Scientist: The target is an HPt domain-containing protein from Acidobacteriota, possibly one domain of a longer chain, and the binder is a nanobody of 116 residues.
Target sequence: MATDPDSGLRGEDPADSRLDLDVMDQLLGLDDGEVGLLEEMLGLYKEDTPGRIEAIGVALAEGDMAEMADVAHAVKGSAGTMGAPKVRAVAALLEGGGRQGKWEAPAGELLERLKAAYGESVAALEAFVAARKAG
Starting nanobody: QVQLQESGGGLVQAGGSLRLSCAASGNTSSIVLNGWYRQAPGKEREFVAGIVREKTKYADSVKGRFTISRDNAKNTVYLQMNSLKPEDTAVYYCAALDLDESELYWGQGTQVTVSS
What does the target offer at the binding site?

Colleague: Mostly the faces of helices. Leu27, Leu30, Leu37, Met41, Leu44 and Met82 make greasy patches. Around them sit many acids: Asp31, Asp32, Glu34, Glu40, Glu47 and Asp48. Arg52 is a lone basic group, and His73, Ala74, Gly77, Ser78, Gly80 and Thr81 form a stretch of small or polar residues. Nothing here is measured: the structures are modelled, and every verdict on binding is a prediction based on how a model scores the interface. Residues are numbered straight along each chain.

Scientist: The first step is G50E, in the nanobody's CDR2. What happens when glycine becomes a long acid?

Colleague: This mutation is predicted to be helpful, so it enters the parent sequence. Gly50 makes only slight contact with the target's Leu37. Glu50 ends up near Asp31, and two negative charges side by side should not attract. The gain may come from the neighbours instead: the binder's Lys55 now forms a salt bridge with Glu40, and Lys57 hydrogen-bonds to the backbone of Asp31. Against that, Leu33 and Phe47 lose their contacts with Leu30.

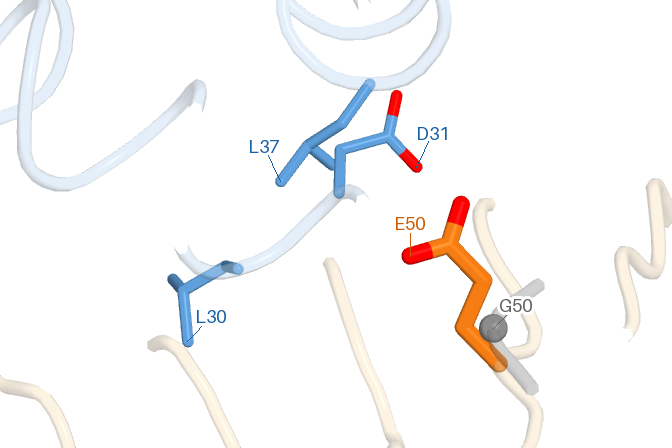
G50E in close-up, with the old side chain gray, the new one orange, and target residues Leu30, Asp31 and Leu37 blue. Here and below, any dashes link polar atoms that lie close in one sampled model; the discussion ignores those that don't recur across predictions.

Scientist: Next is K57R, also in CDR2. It swaps one positive side chain for another.

Colleague: It is expected to hurt, and badly, so the parent sequence keeps Lys57. That lysine forms salt bridges with the target's Asp31 and Glu34 and a hydrogen bond to the backbone of Asp31. The model finds no dependable placement for Arg57, so there are no contacts to compare. Charge is conserved, so charge alone can't account for the drop; arginine's bulkier head group is one possible reason.

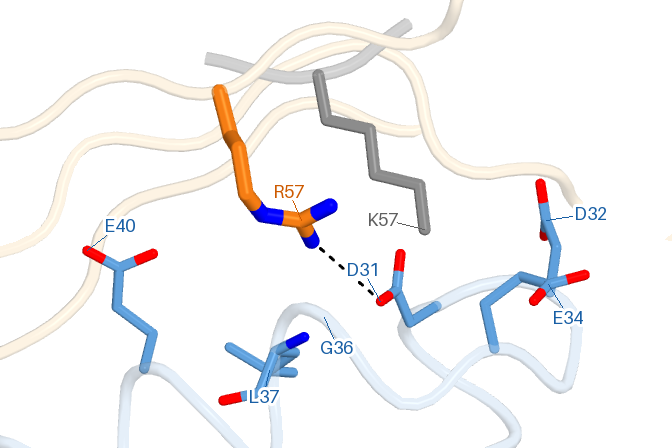
K57R in close-up, with target residues Asp31, Asp32, Glu34, Gly36, Leu37 and Glu40.

Scientist: Then D98E, in CDR3. The charge stays and the side chain grows by one carbon.

Colleague: The prediction is harmful, and Asp98 stays. The contacts don't explain why. Either acid only grazes the target's Thr81, and elsewhere the binder even gains contacts, from Arg53 to Glu40 and from Leu104 to Gln26. The extra length may disturb the loop, but that is a guess.

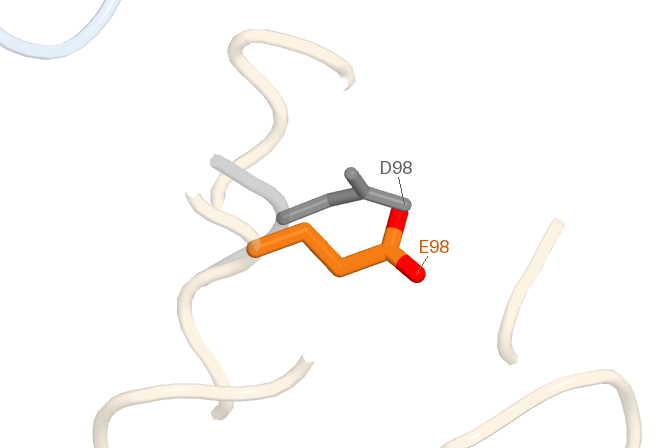
D98E in close-up, with no target residue near enough to be drawn.

Scientist: One residue along CDR3 comes L99W, a large aromatic ring in place of leucine.

Colleague: L99W is expected to help, and the parent sequence now carries it beside Glu50. Leu99 touches the target's Ser78, Thr81 and Met82, while its backbone hydrogen-bonds to Ser78 and Thr81. Trp99 keeps all of that, reaches Met41, Leu44 and Tyr45 as well, and adds a hydrogen bond with Asp48. The likely reason is size: a broad ring covers more of this largely greasy surface.

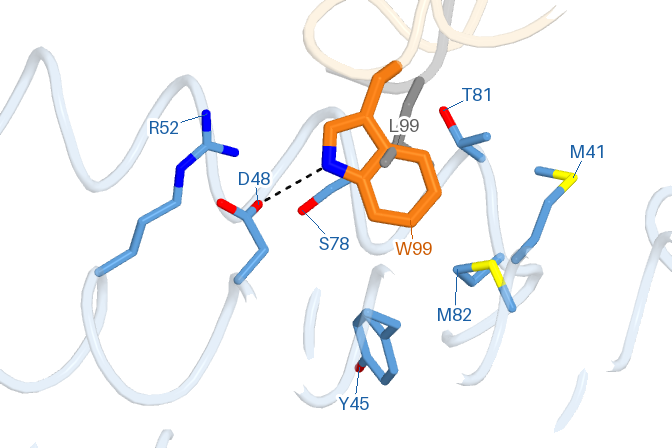
L99W in close-up, with target residues Met41, Tyr45, Asp48, Arg52, Ser78, Thr81 and Met82.

Scientist: D100S follows, again in CDR3. An acid becomes a small, neutral, polar residue.

Colleague: This one is predicted to be harmful, so Asp100 remains. It forms a salt bridge with the target's Arg52 and rests against Ala74. Ser100 has only light contact with His73 and Gly77. Lys55 and Lys57 also lose salt bridges, to Glu40 and Glu34, although Arg53 gains one with Asp48. The simplest inference is that Arg52 misses its partner.

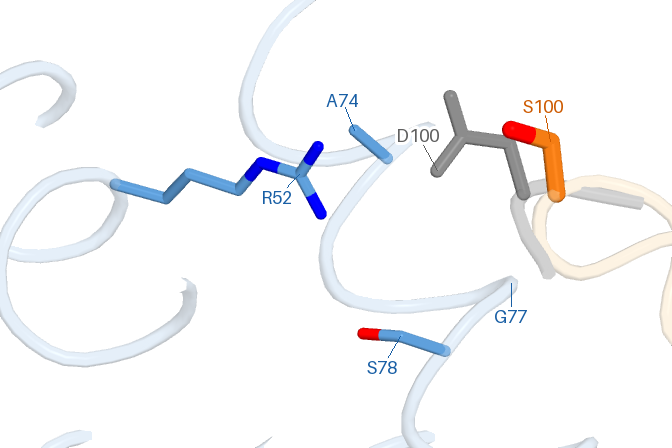
D100S in close-up, with target residues Arg52, Ala74, Gly77 and Ser78.

Scientist: What about D100A, which leaves no polar group on that side chain at all?

Colleague: That is expected to hurt too, and the parent sequence is unchanged. Ala100 gives up the salt bridge with Arg52 and the contact with Ala74, keeping just a light touch on His73 and Gly77. Here Lys57 holds its salt bridge with Glu34, so that loss isn't needed for a poor result. Again, the unpaired Arg52 is the probable cause.

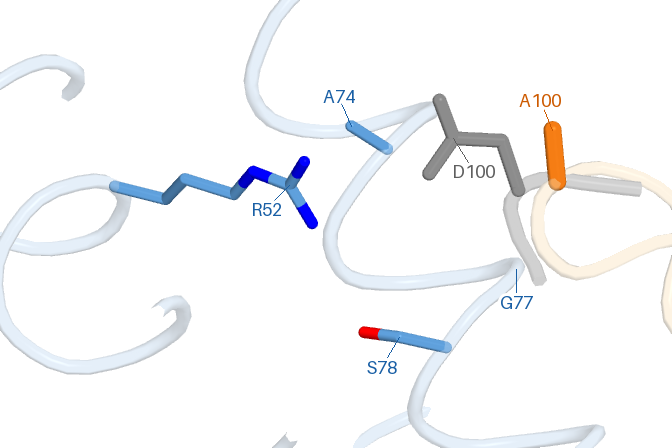
D100A in close-up, with target residues Arg52, Ala74, Gly77 and Ser78.

Scientist: Back to position 99 with W99F, which trades the large ring for a smaller one without a polar group.

Colleague: W99F is predicted to be helpful, and Phe99 joins the parent sequence. Phe99 still lies against the target's Met41, Leu44, Tyr45, Ser78, Thr81 and Met82, and its backbone bonds to Ser78 and Thr81 persist. What disappears is the hydrogen bond with Asp48, which therefore seems dispensable. A plausible reading is that the smaller, wholly nonpolar ring fits the greasy surface with less strain.

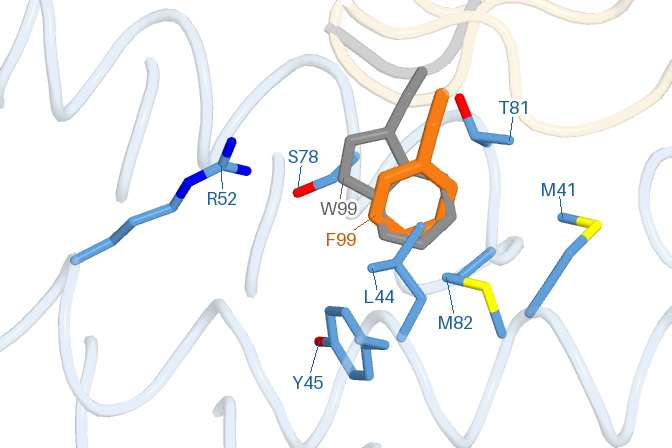
W99F in close-up, with target residues Met41, Leu44, Tyr45, Arg52, Ser78, Thr81 and Met82.

Scientist: Now K57L, which puts a greasy side chain where the lysine is.

Colleague: A large loss is predicted, so Lys57 stays. The lysine's salt bridges with the target's Asp31 and Glu34 vanish, as does its hydrogen bond to the backbone of Asp31. Leu57 only brushes Asp31, Gly36 and Leu37. Leucine can't form polar bonds, which probably makes it a poor neighbour for these acids.

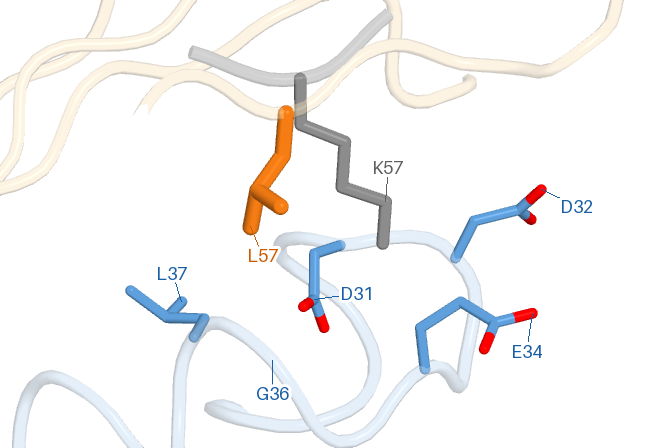
K57L in close-up, with target residues Asp31, Asp32, Glu34, Gly36 and Leu37.

Scientist: E50V revisits position 50, this time with a compact greasy residue.

Colleague: It is expected to hurt, and Glu50 is retained. Val50 escapes the like charge of Asp31 and settles against the target's Leu37, which sounds favourable. Yet Val32 loses Met41, Arg53 loses its hydrogen bond to the backbone of Glu40, and the backbone of Asp98 loses its bond to Thr81. Those losses may outweigh one new greasy contact.

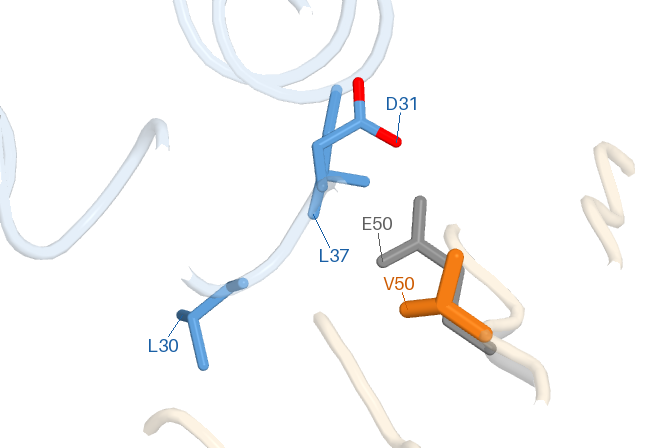
E50V in close-up, with target residues Leu30, Asp31 and Leu37.

Scientist: K57A cuts the lysine back to a stub. How does that fare?

Colleague: The prediction is harmful, though not as severe as for leucine, and the parent sequence stands. Ala57 has no lasting contact with the target, so the bonds to Asp31 and Glu34 are gone. Ser102 also loses Gly80, and the backbone of Asp98 loses Thr81. Alanine's short side chain, with nothing polar to offer, probably leaves the acids unanswered.

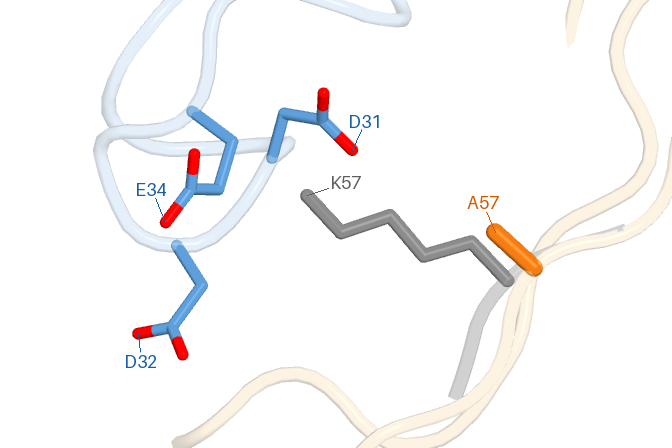
K57A in close-up, with target residues Asp31, Asp32 and Glu34.

Scientist: Next is L97Y in CDR3, a bigger, aromatic side chain with a hydroxyl.

Colleague: It is predicted to be harmful, and Leu97 stays. Leu97 sits against the target's Met41 and Thr81. Tyr97 keeps both and adds Leu27 and Leu30, so its own contacts actually improve. The cost shows up in the rest of the loop, where Asp98, Phe99 and Ser102 each lose a backbone hydrogen bond, to Thr81, Ser78 and Thr81 respectively. Tyrosine's bulk may be what shifts them.

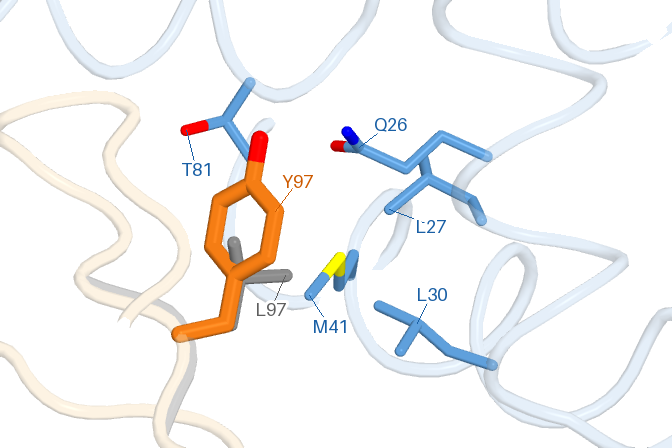
L97Y in close-up, with target residues Gln26, Leu27, Leu30, Met41 and Thr81.

Scientist: D100N keeps the shape of the aspartate but removes its charge.

Colleague: That appears harmless: the prediction is about level, so Asp100 is kept. Asn100 replaces the salt bridge with a hydrogen bond to the target's Arg52. Two backbone bonds slip away, from Asp98 to Thr81 and from Phe99 to Ser78, without a clear penalty. Perhaps what counts is a polar partner for Arg52, charged or not.

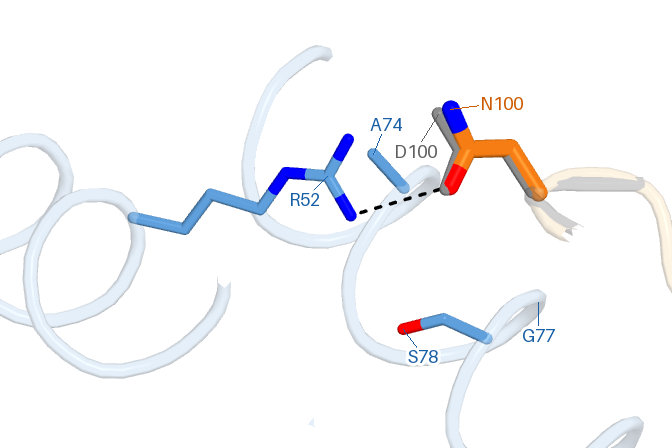
D100N in close-up, with target residues Arg52, Ala74, Gly77 and Ser78.

Scientist: E50G restores the original glycine, now with Phe99 in place.

Colleague: Little change is expected, and the parent sequence keeps Glu50. Gly50 returns to a faint contact with the target's Leu37. Lys55 loses its salt bridge with Glu40 and Lys57 its contact with Asp31, but Leu33 and Val52 now reach Met41. These shifts may roughly cancel, so the benefit of Glu50 seen with Leu99 doesn't clearly carry over to Phe99.

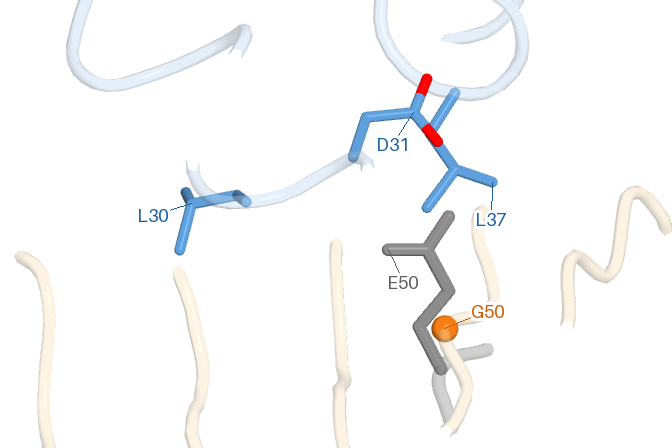
E50G in close-up, with target residues Leu30, Asp31 and Leu37.

Scientist: And K57N, a shorter side chain that is polar but uncharged?

Colleague: K57N looks harmless, with a prediction close to even, and Lys57 stays. Asn57 drops the salt bridges and only skims the target's Asp31, while Arg53 gains contact with Glu40. So the lysine's charge isn't strictly required. A small polar group may simply be tolerable beside acids where a greasy one is not.

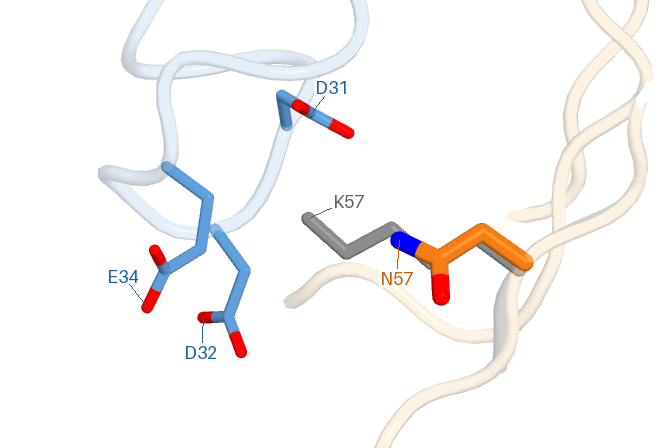
K57N in close-up, with target residues Asp31, Asp32 and Glu34.

Scientist: L104V trims a greasy residue near the end of CDR3.

Colleague: It is expected to hurt, so Leu104 remains. Leu104 covers the target's Gln26 and Leu30, whereas Val104 reaches only Leu30. Arg53 also loses its bond to the backbone of Glu40. The shorter side chain probably leaves part of that surface bare.

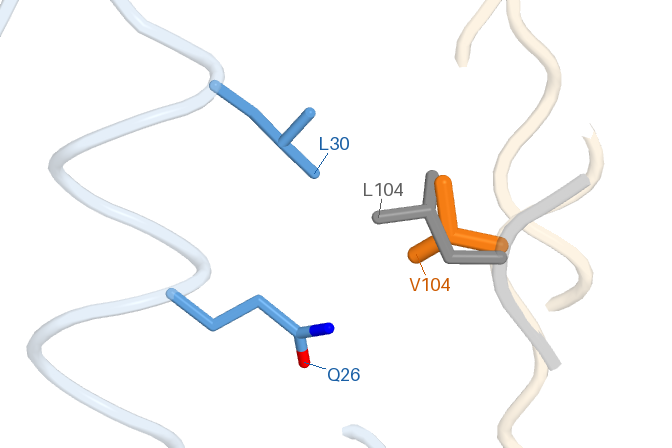
L104V in close-up, with target residues Gln26 and Leu30.

Scientist: D100S comes round again, now beside Phe99 rather than Trp99.

Colleague: The new neighbour doesn't rescue it: the mutation is predicted to be harmful, and Asp100 stays. The salt bridge with the target's Arg52 goes, and Ser100 makes slight contact with Gly77 and Ser78. Glu101 loses its hydrogen bond to His73 as well. Unlike asparagine, serine forms no bond with Arg52 here, perhaps because it is too short.

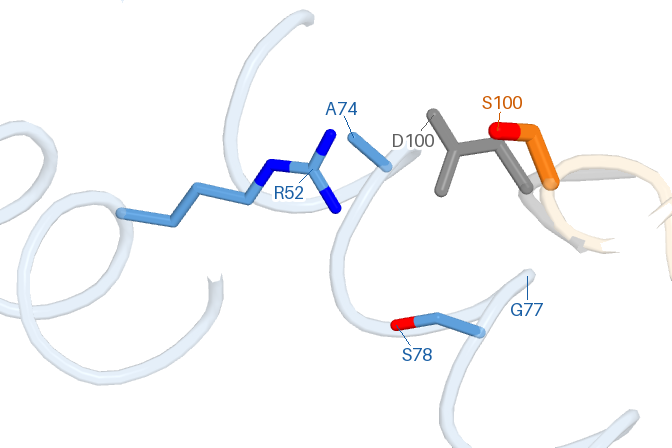
D100S beside Phe99 in close-up, with target residues Arg52, Ala74, Gly77 and Ser78.

Scientist: D98E also gets a second look in this background.

Colleague: Now a large loss is predicted, and Asp98 is kept. Glu98 keeps the backbone hydrogen bond to the target's Thr81, and the one visible change is that Phe99 loses its contact with Thr81. That seems too little to explain so big a drop. The longer side chain may not suit the loop, but the contacts can't settle it.

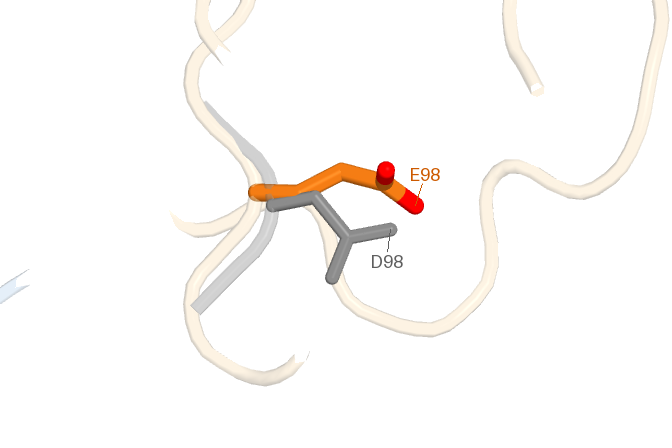
D98E beside Phe99 in close-up, with no target residue near enough to be drawn.

Scientist: Then L97D, which puts an acid where the leucine sits.

Colleague: It is expected to hurt badly, and the parent sequence keeps Leu97. Asp97 only skirts the target's Leu27, Met41 and Thr81, in place of leucine's firm contact with the last two. Val32 loses Met41 too. A charged group most likely pays a price against such a greasy patch.

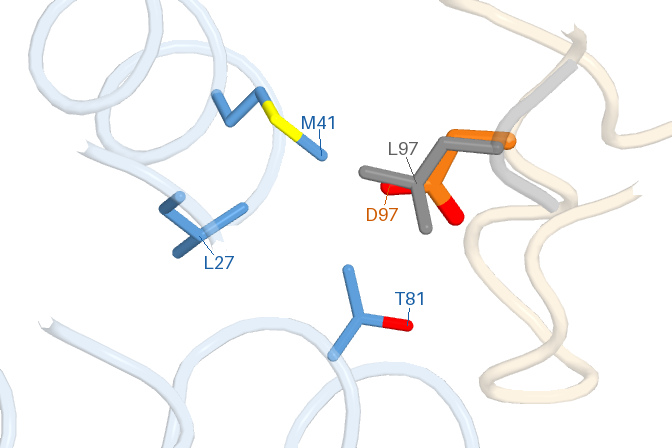
L97D in close-up, with target residues Leu27, Met41 and Thr81.

Scientist: So which sequence comes out on top?

Colleague: The parent sequence set by W99F, which is G50E/L99F relative to the start. It is predicted to be a large improvement on the starting nanobody.
Final sequence: QVQLQESGGGLVQAGGSLRLSCAASGNTSSIVLNGWYRQAPGKEREFVAEIVREKTKYADSVKGRFTISRDNAKNTVYLQMNSLKPEDTAVYYCAALDFDESELYWGQGTQVTVSS

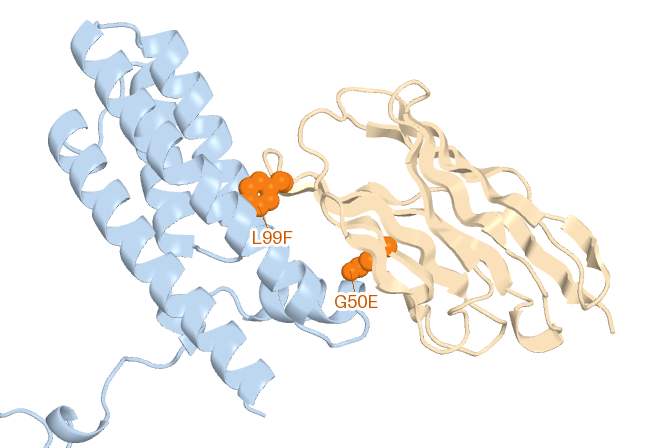
The whole final complex, target pale blue and binder pale orange, with the side chains that differ from the start as orange spheres.

Scientist: What does this target want from a binder, then?

Colleague: The predictions favor a greasy, aromatic centre in CDR3. Position 99 faces Met41, Leu44, Tyr45 and Met82, and there both rings are predicted to beat leucine, with phenylalanine ahead of tryptophan. Position 97 favors leucine: tyrosine and aspartate both lose, the acid more heavily. Position 104 favors leucine over the shorter valine.

Scientist: And the polar positions?

Colleague: Position 100 needs a partner for the target's Arg52. Aspartate and asparagine both serve, while serine and alanine fall short. Position 57 faces Asp31 and Glu34, and lysine or asparagine suits it. Avoid leucine and arginine most of all, and alanine too; arginine's failure shows that a positive charge alone isn't enough. Position 98 should stay aspartate, for reasons the contacts don't reveal.

Scientist: Where is the advice weakest?

Colleague: At position 50. Glutamate helps beside Leu99, but glycine does about as well beside Phe99; only valine is clearly disfavored. Arg53 and Lys55 also sit among the target's acids, at Glu40 and Glu47, which makes chemical sense, but no step changes them, so their importance remains untested.